# Antibody Fv variants against a bacterial GTP pyrophosphokinase

Target, bacterial GTP pyrophosphokinase: MSTLERAIAIAAQAHEGQFDKGGSPYILHPLKVMMRVSTLEERMAAVLHDVVEDTPVTLDELREQGFSQAVLAAIDALTKREGEDYPLFVERAGRDPIARVVKLADLAENSDLARLHNPTEKDFQRLEKYRNAIAYLTDLHPPL

Starting heavy (HC) and light (LC) chains, each numbered sequentially: VH: QITLKESGPTLVKPTQTLTLTCTFSGFSLSTDFVEVSWIRQPPGKALEWLASILVVNFKQYNPSLKSRLTVTKDTSKNQVVLTMTNMDPVDTATYYCARVRLLYLDYWGQGTLVTVSS VL: DIQMTQSPSSLSTSVGDRVTITCRASQDIYKYVAWYQQKPGKAPKLLIYDASKLESGVASRFSGSGSGTDFTFTISSLQPEDVATYFCQQAFSYPLTFGQGTKLEIK

In silico complex, binder last:
């Protein structure tokens, strides 16, 4: 059975050499998301939530590391599929109880970054997308 | 039904520390990603946002008052606590707690008037 | 900090009249504006969010519009129970900031 420490180590190694738009190490984002959630399974899913999407690491490799089926299912629900419509991805993430919590934490973290000086139209579109997703996940009702 | 209620002293002397408790029901900070905010309104004046708390490690403070404010939560009791140090007569106001969704204040407590005087 | 400048500061008009209140943000905040009603001695009540969306249970005579920096709140036909102070609030970033308020009275 894997541990939170192992999840953090895997995420740090997998994201090594990746950076955000501001030039900071990408690992800081999943660490911040992890700190917004509470249970060990939520934290493991949070710190690993971009590993399958953004690195060569696969769900099968994470299974071999001994993460529970609950954690693996949450990571899968948090991994956007090729060409997937974003609202449908949000709905899919919202159906898993761990993924829902992690997705809300991820959206909250991303929304803080959107509060920049002199926002562009693209920034507003991204923020609107995130706010709609938060509204959906917190009420479990789709926006009209 | 969502409700919030402020409790604490109604009279505070200058320099003392104010502690207010917001007790709420109909939602949870442990499972829902909503915020609770503190807002005050001096008599006859505009509303002033003081602080918000969402998750244990996510807090926001009004920058002009940040050195005087602390917000904490007890998720098992559905409570949020505001502490404001070094009270002054200009801090006399009605203090509200409110639920926040997407930075909108969708449910408010009834408010508690705090008078700061000798 | 984003400043919200609200006008007029007070307004006296008749039952059945159309009421218009404006709010200007010190920067572009897209549509992220709320409008609140505060009756004497009561807490504020959310009426409008995202500039134009009506909160559940709010009468349809209330409406909002605007984008960018200029926002308008309208009561299509004033009713006696609408006597209150009305506030705008920007919901774009912390610190949350409010307009100064418009006190609405009936002649």
């Amino acid at each position: 059975m894997s541990t939170l420490e192992r999840a953090i180590a895997i995420a740090a190694q997998a994201h090594e050499g990746q950076f955000d738009k501001g030039g900071s190490p990408y690992i800081l984002h999943p660490l911040k998301v992890m700190m917004r959630v509470s249970t060990l399974e939520e934290r493991m899913a949070a710190v690993l939530h971009d590993v399958v999407e953004d690195t060569p690491v696969t769900l099968d490799e994470l299974r071999e590391q001994g993460f529970s089926q609950a954690v693996l299912a949450a990571i899968d629900a948090l991994t956007k599929r090729e060409g997937e419509d974003y609202p449908l991805f949000v709905e899919r993430a919202g159906r898993d109880p761990i993924a829902r919590v992690v997705k809300l934490a991820d959206l909250a973290e991303n929304s803080d970054l959107a509060r920049l000086h002199n926002p562009t139209e693209k920034d507003f579109q991204r923020l609107e997308k995130y706010r709609n997703a938060i509204a959906y996940l917190t009420d479990l009702h789709p926006p009209l | 039904q969502i409700t919030l209620k402020e409790s604490g002293p109604t009279l505070v002397k200058p320099t003392q520390t104010l502690t207010l408790t917001c007790t709420f029901s109909g939602f949870s900070l442990s499972t829902d990603f909503v915020e609770v905010s503190w807002i005050r309104q001096p008599p006859g004046k505009a509303l002033e946002w003081l602080a918000s708390i969402l998750v244990v490690n996510f807090k926001q403070y009004n920058p002009s008052l940040k050195s005087r404010l602390t917000v904490t939560k007890d998720t098992s009791k559905n409570q949020v606590v505001l502490t404001m140090t070094n009270m002054d007569p200009v801090d006399t106001a009605t203090y509200y707690c409110a639920r926040v969704r997407l930075l909108y204040l969708d449910y408010w407590g009834q408010g508690t008037l705090v008078t700061v005087s000798s | 900090d984003i400043q919200m400048t609200q006008s007029p500061s007070s307004l006296s008009t008749s039952v059945g009249d159309r009421v218009t209140i404006t709010c200007r943000a010190s920067q572009d905040i897209y549509k992220y504006v709320a409008w609140y009603q505060q009756k004497p001695g009561k807490a504020p009540k959310l009426l409008i969010y995202d500039a134009s969306k009506l909160e559940s249970g709010v009468a349809s005579r209330f409406s909002g519009s605007g984008s960018g920096t200029d926002f308008t709140f309208t009561i299509s036909s004033l009713q006696p129970e609408d006597v209150a102070t009305y506030f705008c609030q920007q919901a774009f970033s912390y610190p949350l900031t409010f307009g100064q308020g418009t006190k609405l009275e009936i002649k």

All structures and binding outcomes here were predicted by computation, and none was measured.

## LC Ser93 to Leu

Mutating LC Ser93 to Leu in CDR-L3 was strongly disfavored by the calculation, so the starting design remained the parent. Serine had rested against target Arg115, whereas the variant could not be placed reliably. Leucine's branched shape may have fitted poorly, but the cause was unresolved.

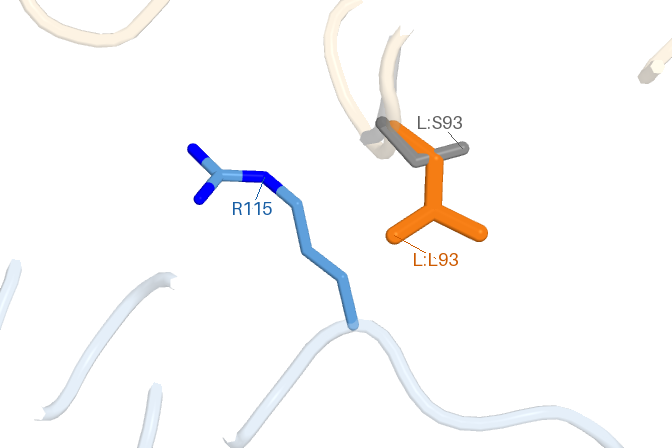
LC Ser93 to Leu overlaid on the parent's pose, with the old side chain gray, the new one orange and target Arg115 blue. The close-ups each come from a single predicted structure, whose polar contacts are dashed; the text follows the consensus of the predictions, so the two can differ.

## LC Phe92 to Glu

The CDR-L3 variant LC Phe92 to Glu underperformed badly in silico and was dropped. The ring had lain against target Pro119, Phe124 and Leu127, and glutamate gave no dependable binding geometry. A carboxylate was probably costly to bury among these nonpolar residues.

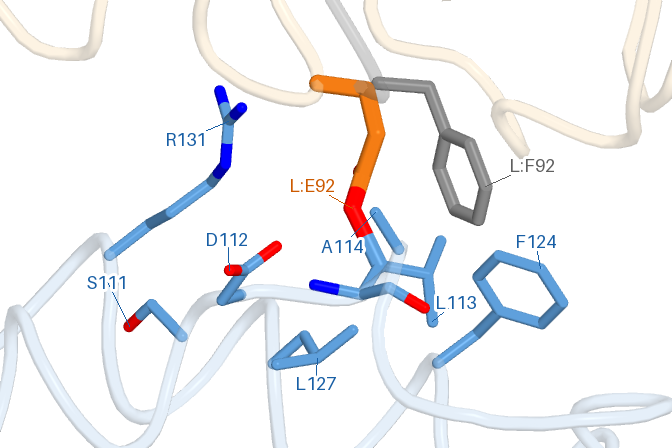
LC Phe92 to Glu, with target Leu113, Ala114, Phe124, Leu127 and Arg131.

## LC Lys31 to Arg

In CDR-L1, LC Lys31 to Arg fell far below the parent in the calculation. Lysine had formed a salt bridge with Glu128 on a target helix. Arginine preserved the charge, yet the predicted complex became uncertain, suggesting that the shape of the charged group also mattered.

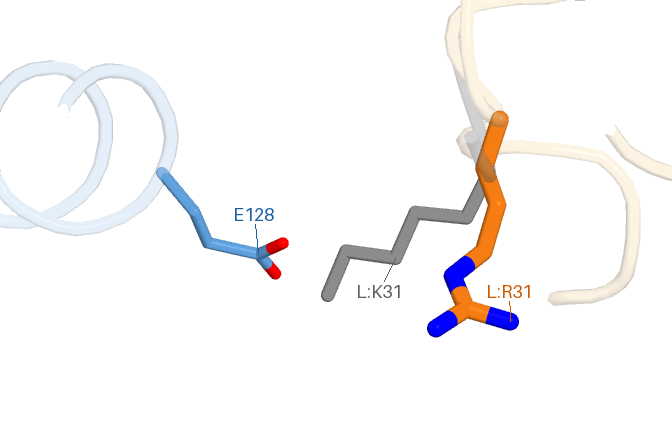
LC Lys31 to Arg, with target Glu128.

## LC Lys31 to Tyr

LC Lys31 to Tyr was heavily disfavored by the calculation, and lysine stayed. A neutral aromatic side chain could not reproduce the salt bridge to target Glu128, and no trustworthy pose emerged. Both mutations here pointed to a preference for a slender, positively charged residue.

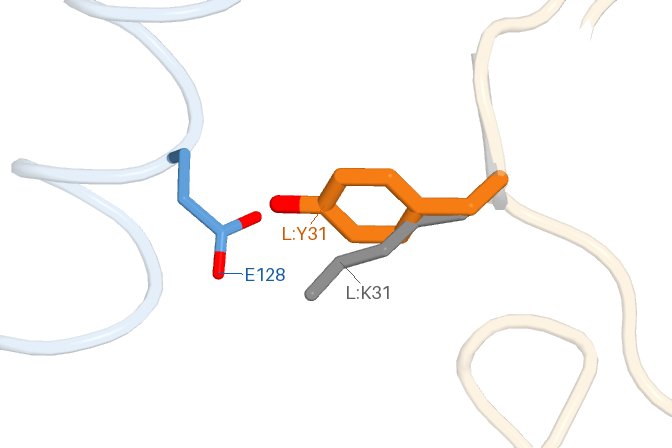
LC Lys31 to Tyr overlaid on the parent's pose, with target Glu128.

## LC Phe92 to Leu

LC Phe92 to Leu outperformed the parent in silico and was carried forward. Leucine kept contact with target Phe124 while giving up Pro119 and Leu127, so added packing did not explain the gain. Unlike glutamate, it preserved the site's nonpolar character, and it may have been easier to accommodate than the ring.

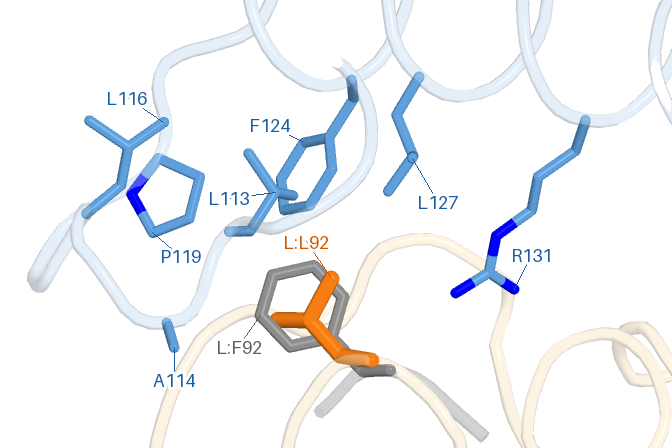
LC Phe92 to Leu, with target Leu113, Pro119, Phe124, Leu127 and Arg131.

## LC Ile29 to Val

Shortening LC Ile29 to Val in CDR-L1 left the prediction essentially unchanged, and the parent was retained. Isoleucine had only grazed target Phe124, and valine made no persistent target contact. That marginal touch apparently contributed little.

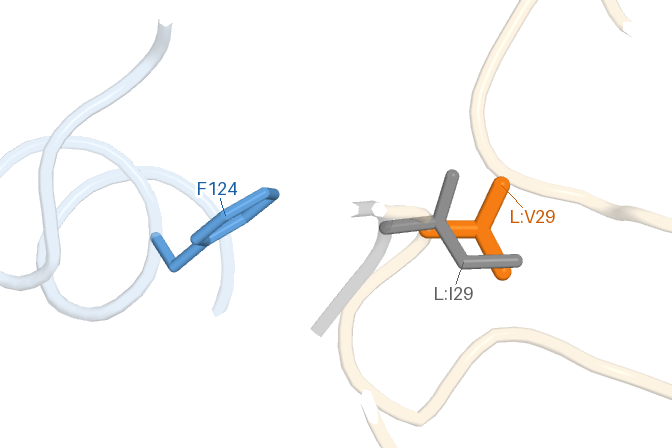
LC Ile29 to Val, with target Phe124.

## LC Ile29 to Leu

LC Ile29 to Leu came out about level with the parent and was not kept. Leucine brushed target Phe124 much as isoleucine had. The position seemed indifferent to small changes in aliphatic shape.

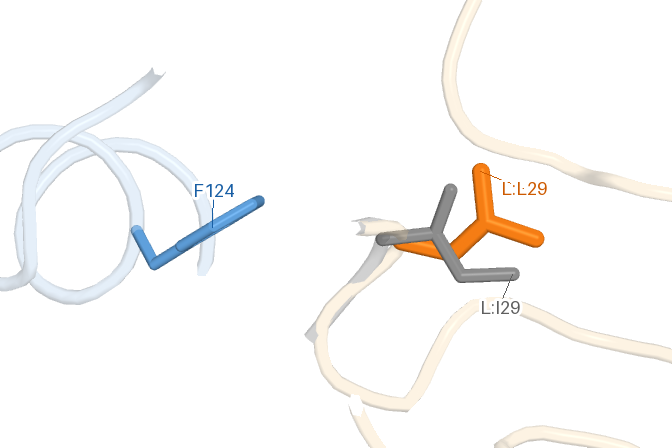
LC Ile29 to Leu, with target Phe124.

## HC Asp32 to Gln

HC Asp32 to Gln, in CDR-H1, was favored by the calculation, and this variant became the parent. Aspartate had no lasting target contact, while glutamine lightly touched target His141 and Pro143. Neighboring HC Phe33 also regained packing against target Val101, a contact seen in the starting design. Removing the charge may have helped the loop settle against this nonpolar surface, since glutamine's own contacts seemed too faint to explain the gain.

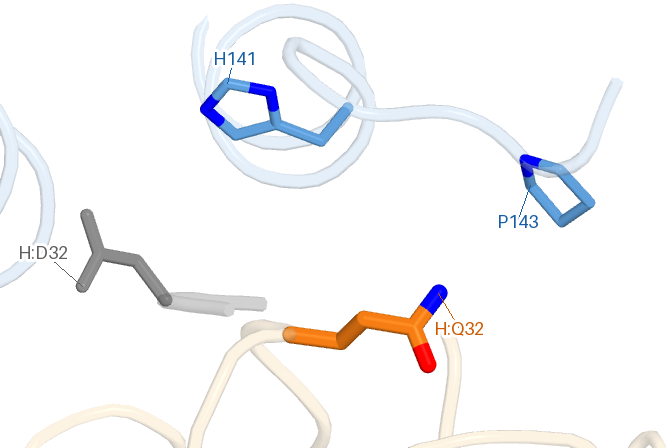
HC Asp32 to Gln, with the old binder overlaid on the new pose beside target His141 and Pro143.

## LC Tyr32 to Arg

With LC Tyr32 mutated to Arg in CDR-L1, the variant underperformed by a wide margin in silico and was discarded. Tyrosine had leaned on target Leu127 and Arg131 and hydrogen-bonded to Glu128. The arginine variant had no well-defined placement. Although it might have paired with Glu128, repulsion from Arg131 and poorer nonpolar packing plausibly outweighed any benefit.

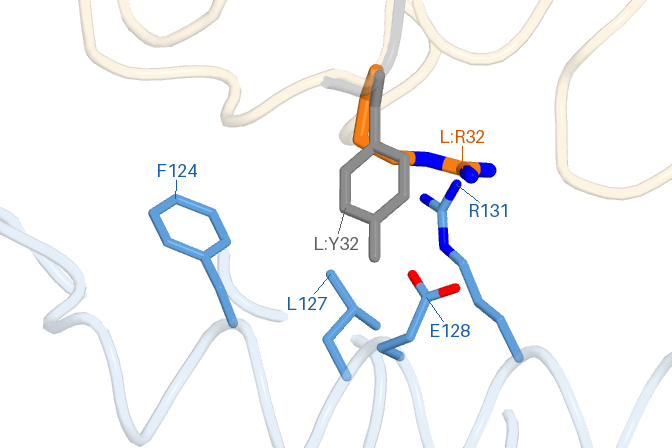
LC Tyr32 to Arg overlaid on the parent's pose, with target Phe124, Leu127, Glu128 and Arg131.

## HC Leu54 to Glu

The CDR-H2 variant HC Leu54 to Glu outperformed the parent in silico and replaced it. Where leucine had merely skimmed target Arg36, glutamate formed a salt bridge with that helical residue. HC Val56 traded contact with Arg36 for target Leu104, and the backbone of HC Leu102 recovered its hydrogen bond to target Arg131. Charge pairing was the likeliest source of the gain, possibly helped by these adjustments.

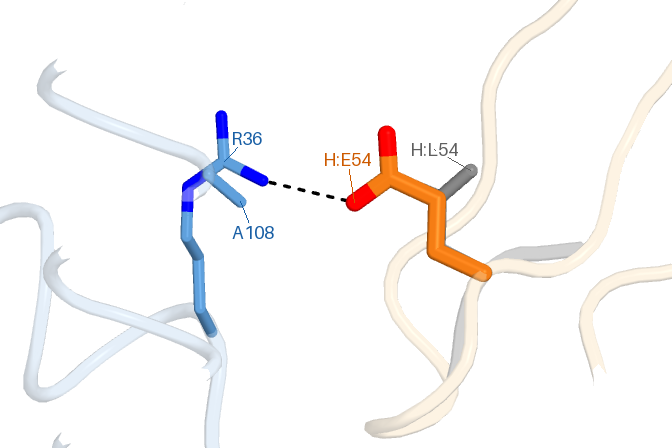
HC Leu54 to Glu, with target Arg36 and Ala108.

## LC Ser93 to Met

LC Ser93 to Met made no appreciable difference to the calculation and was not adopted. In this parent, serine only just reached Ala114 in a target loop. Methionine nestled against target Leu113 and Ala114, but HC Val55 lost contact with target Thr138, perhaps offsetting the benefit. Methionine's flexibility, or the changed parent, could explain why it was tolerated when leucine had not been.

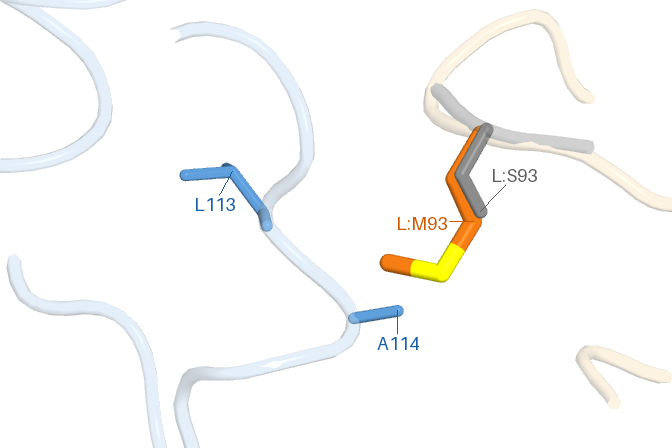
LC Ser93 to Met, with target Leu113 and Ala114.

## LC Tyr32 to Leu

Changing LC Tyr32 to Leu was roughly neutral in silico, so tyrosine stayed. Leucine still lay against target Arg131 but lost the Leu127 contact and the Glu128 hydrogen bond. LC Asp50 exchanged its unfavorable proximity to target Glu128 for a salt bridge with Arg131, and LC Leu92 picked up target Ala114. Meanwhile, HC Val56 lost contact with target Ala105, and HC Leu102 lost its backbone bond to Arg131. Gains and losses appeared to cancel, suggesting that arginine's earlier penalty reflected more than removal of the ring.

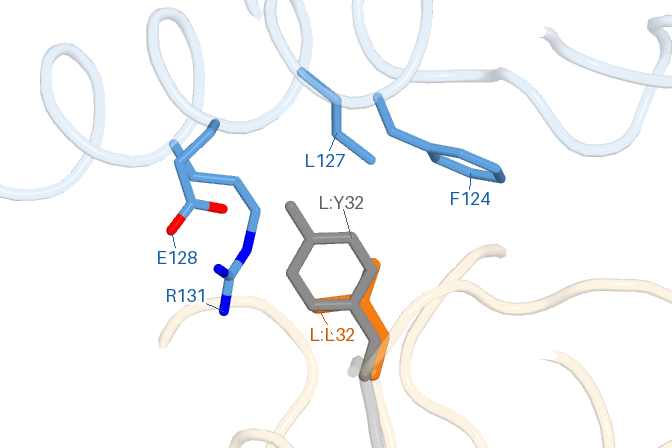
LC Tyr32 to Leu, with target Phe124, Leu127, Glu128 and Arg131.

## LC Leu92 to Val

LC Leu92 to Val roughly matched the parent in silico and was set aside. Leucine's backbone had by now formed a hydrogen bond to target Arg131, whereas valine instead contacted target Leu113. The close approach of LC Asp50 to target Glu128 also disappeared. Either aliphatic residue seemed to suit the site.

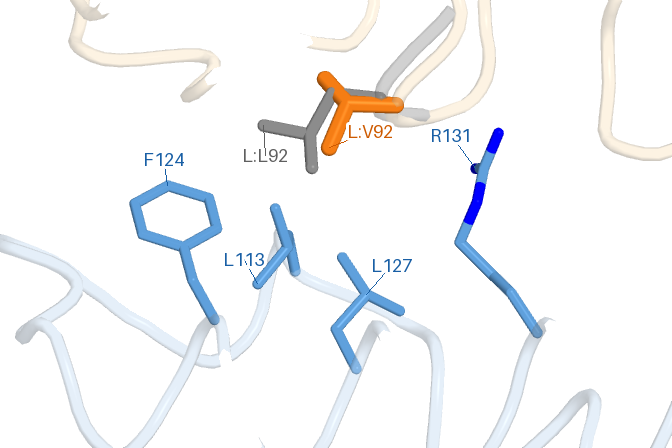
LC Leu92 to Val, with target Leu113, Phe124, Leu127 and Arg131.

## LC Tyr30 to Trp

LC Tyr30 to Trp in CDR-L1 was neither favored nor disfavored by the calculation, leaving the parent in place. Tryptophan preserved tyrosine's contact with target Phe124, extended to Glu121 and Glu128, and hydrogen-bonded to Glu121. LC Tyr32 gained a hydrogen bond to the target Glu128 backbone, and LC Leu92 met Phe124 again. The contacts did not explain why this richer interface brought no advantage.

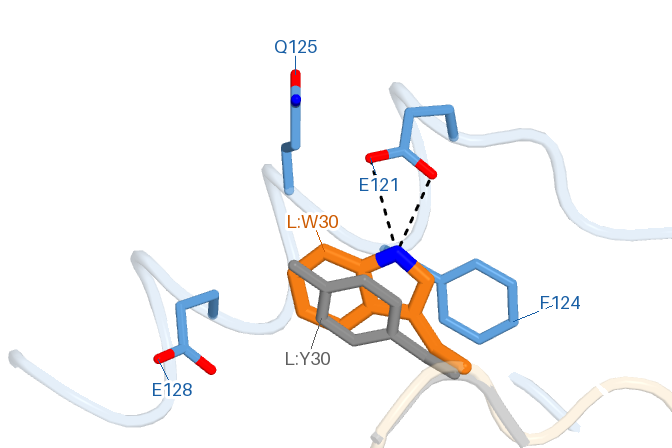
LC Tyr30 to Trp, with target Glu121, Phe124, Gln125 and Glu128.

## The final design and the target's preferences

The best design combined LC Phe92 to Leu, HC Asp32 to Gln and HC Leu54 to Glu. It far outperformed the start in silico, and its interface was predicted with confidence.

Final sequences: VH: QITLKESGPTLVKPTQTLTLTCTFSGFSLSTQFVEVSWIRQPPGKALEWLASIEVVNFKQYNPSLKSRLTVTKDTSKNQVVLTMTNMDPVDTATYYCARVRLLYLDYWGQGTLVTVSS VL: DIQMTQSPSSLSTSVGDRVTITCRASQDIYKYVAWYQQKPGKAPKLLIYDASKLESGVASRFSGSGSGTDFTFTISSLQPEDVATYFCQQALSYPLTFGQGTKLEIK

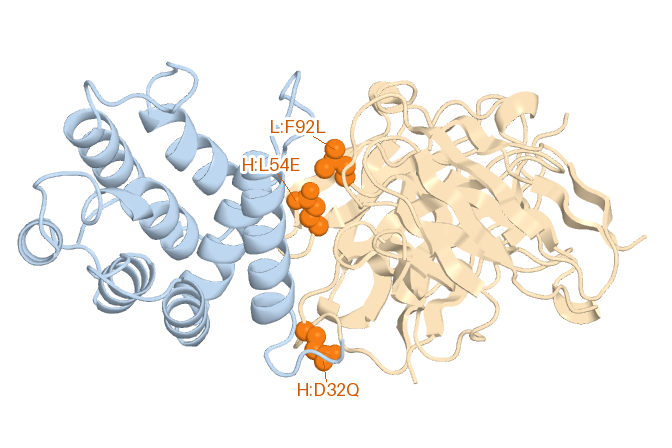
The final complex, with the target pale blue, the binder pale orange and the side chains that differ from the start as orange spheres.

On the heavy chain, the predictions favored an acidic residue at HC 54 opposite target Arg36, which HC Phe58 also contacted, and neutral glutamine over aspartate at HC 32. Nonpolar HC Phe33, Val55 and Val56 covered the helical surface around target Val101, Leu104 and Thr138, while HC Leu102 met Arg131 and Ile134. These nonpolar positions were never varied, so their importance was inferred from the modelled structure.

On the light chain, the predictions favored lysine at LC 31 for target Glu128, an aromatic residue at LC 30 against Phe124, tyrosine or leucine at LC 32, and leucine or valine at LC 92. The backbones of HC Leu102, LC Ala91 and LC Leu92 held target Arg131 through hydrogen bonds.

The calculation argued against glutamate at LC 92, arginine at LC 32, arginine or tyrosine at LC 31 and, at least in the starting design, leucine at LC 93. Overall, it favored well-matched charges and nonpolar side chains on nonpolar surfaces, while added bulk at LC 30 or LC 93 brought no predicted gain.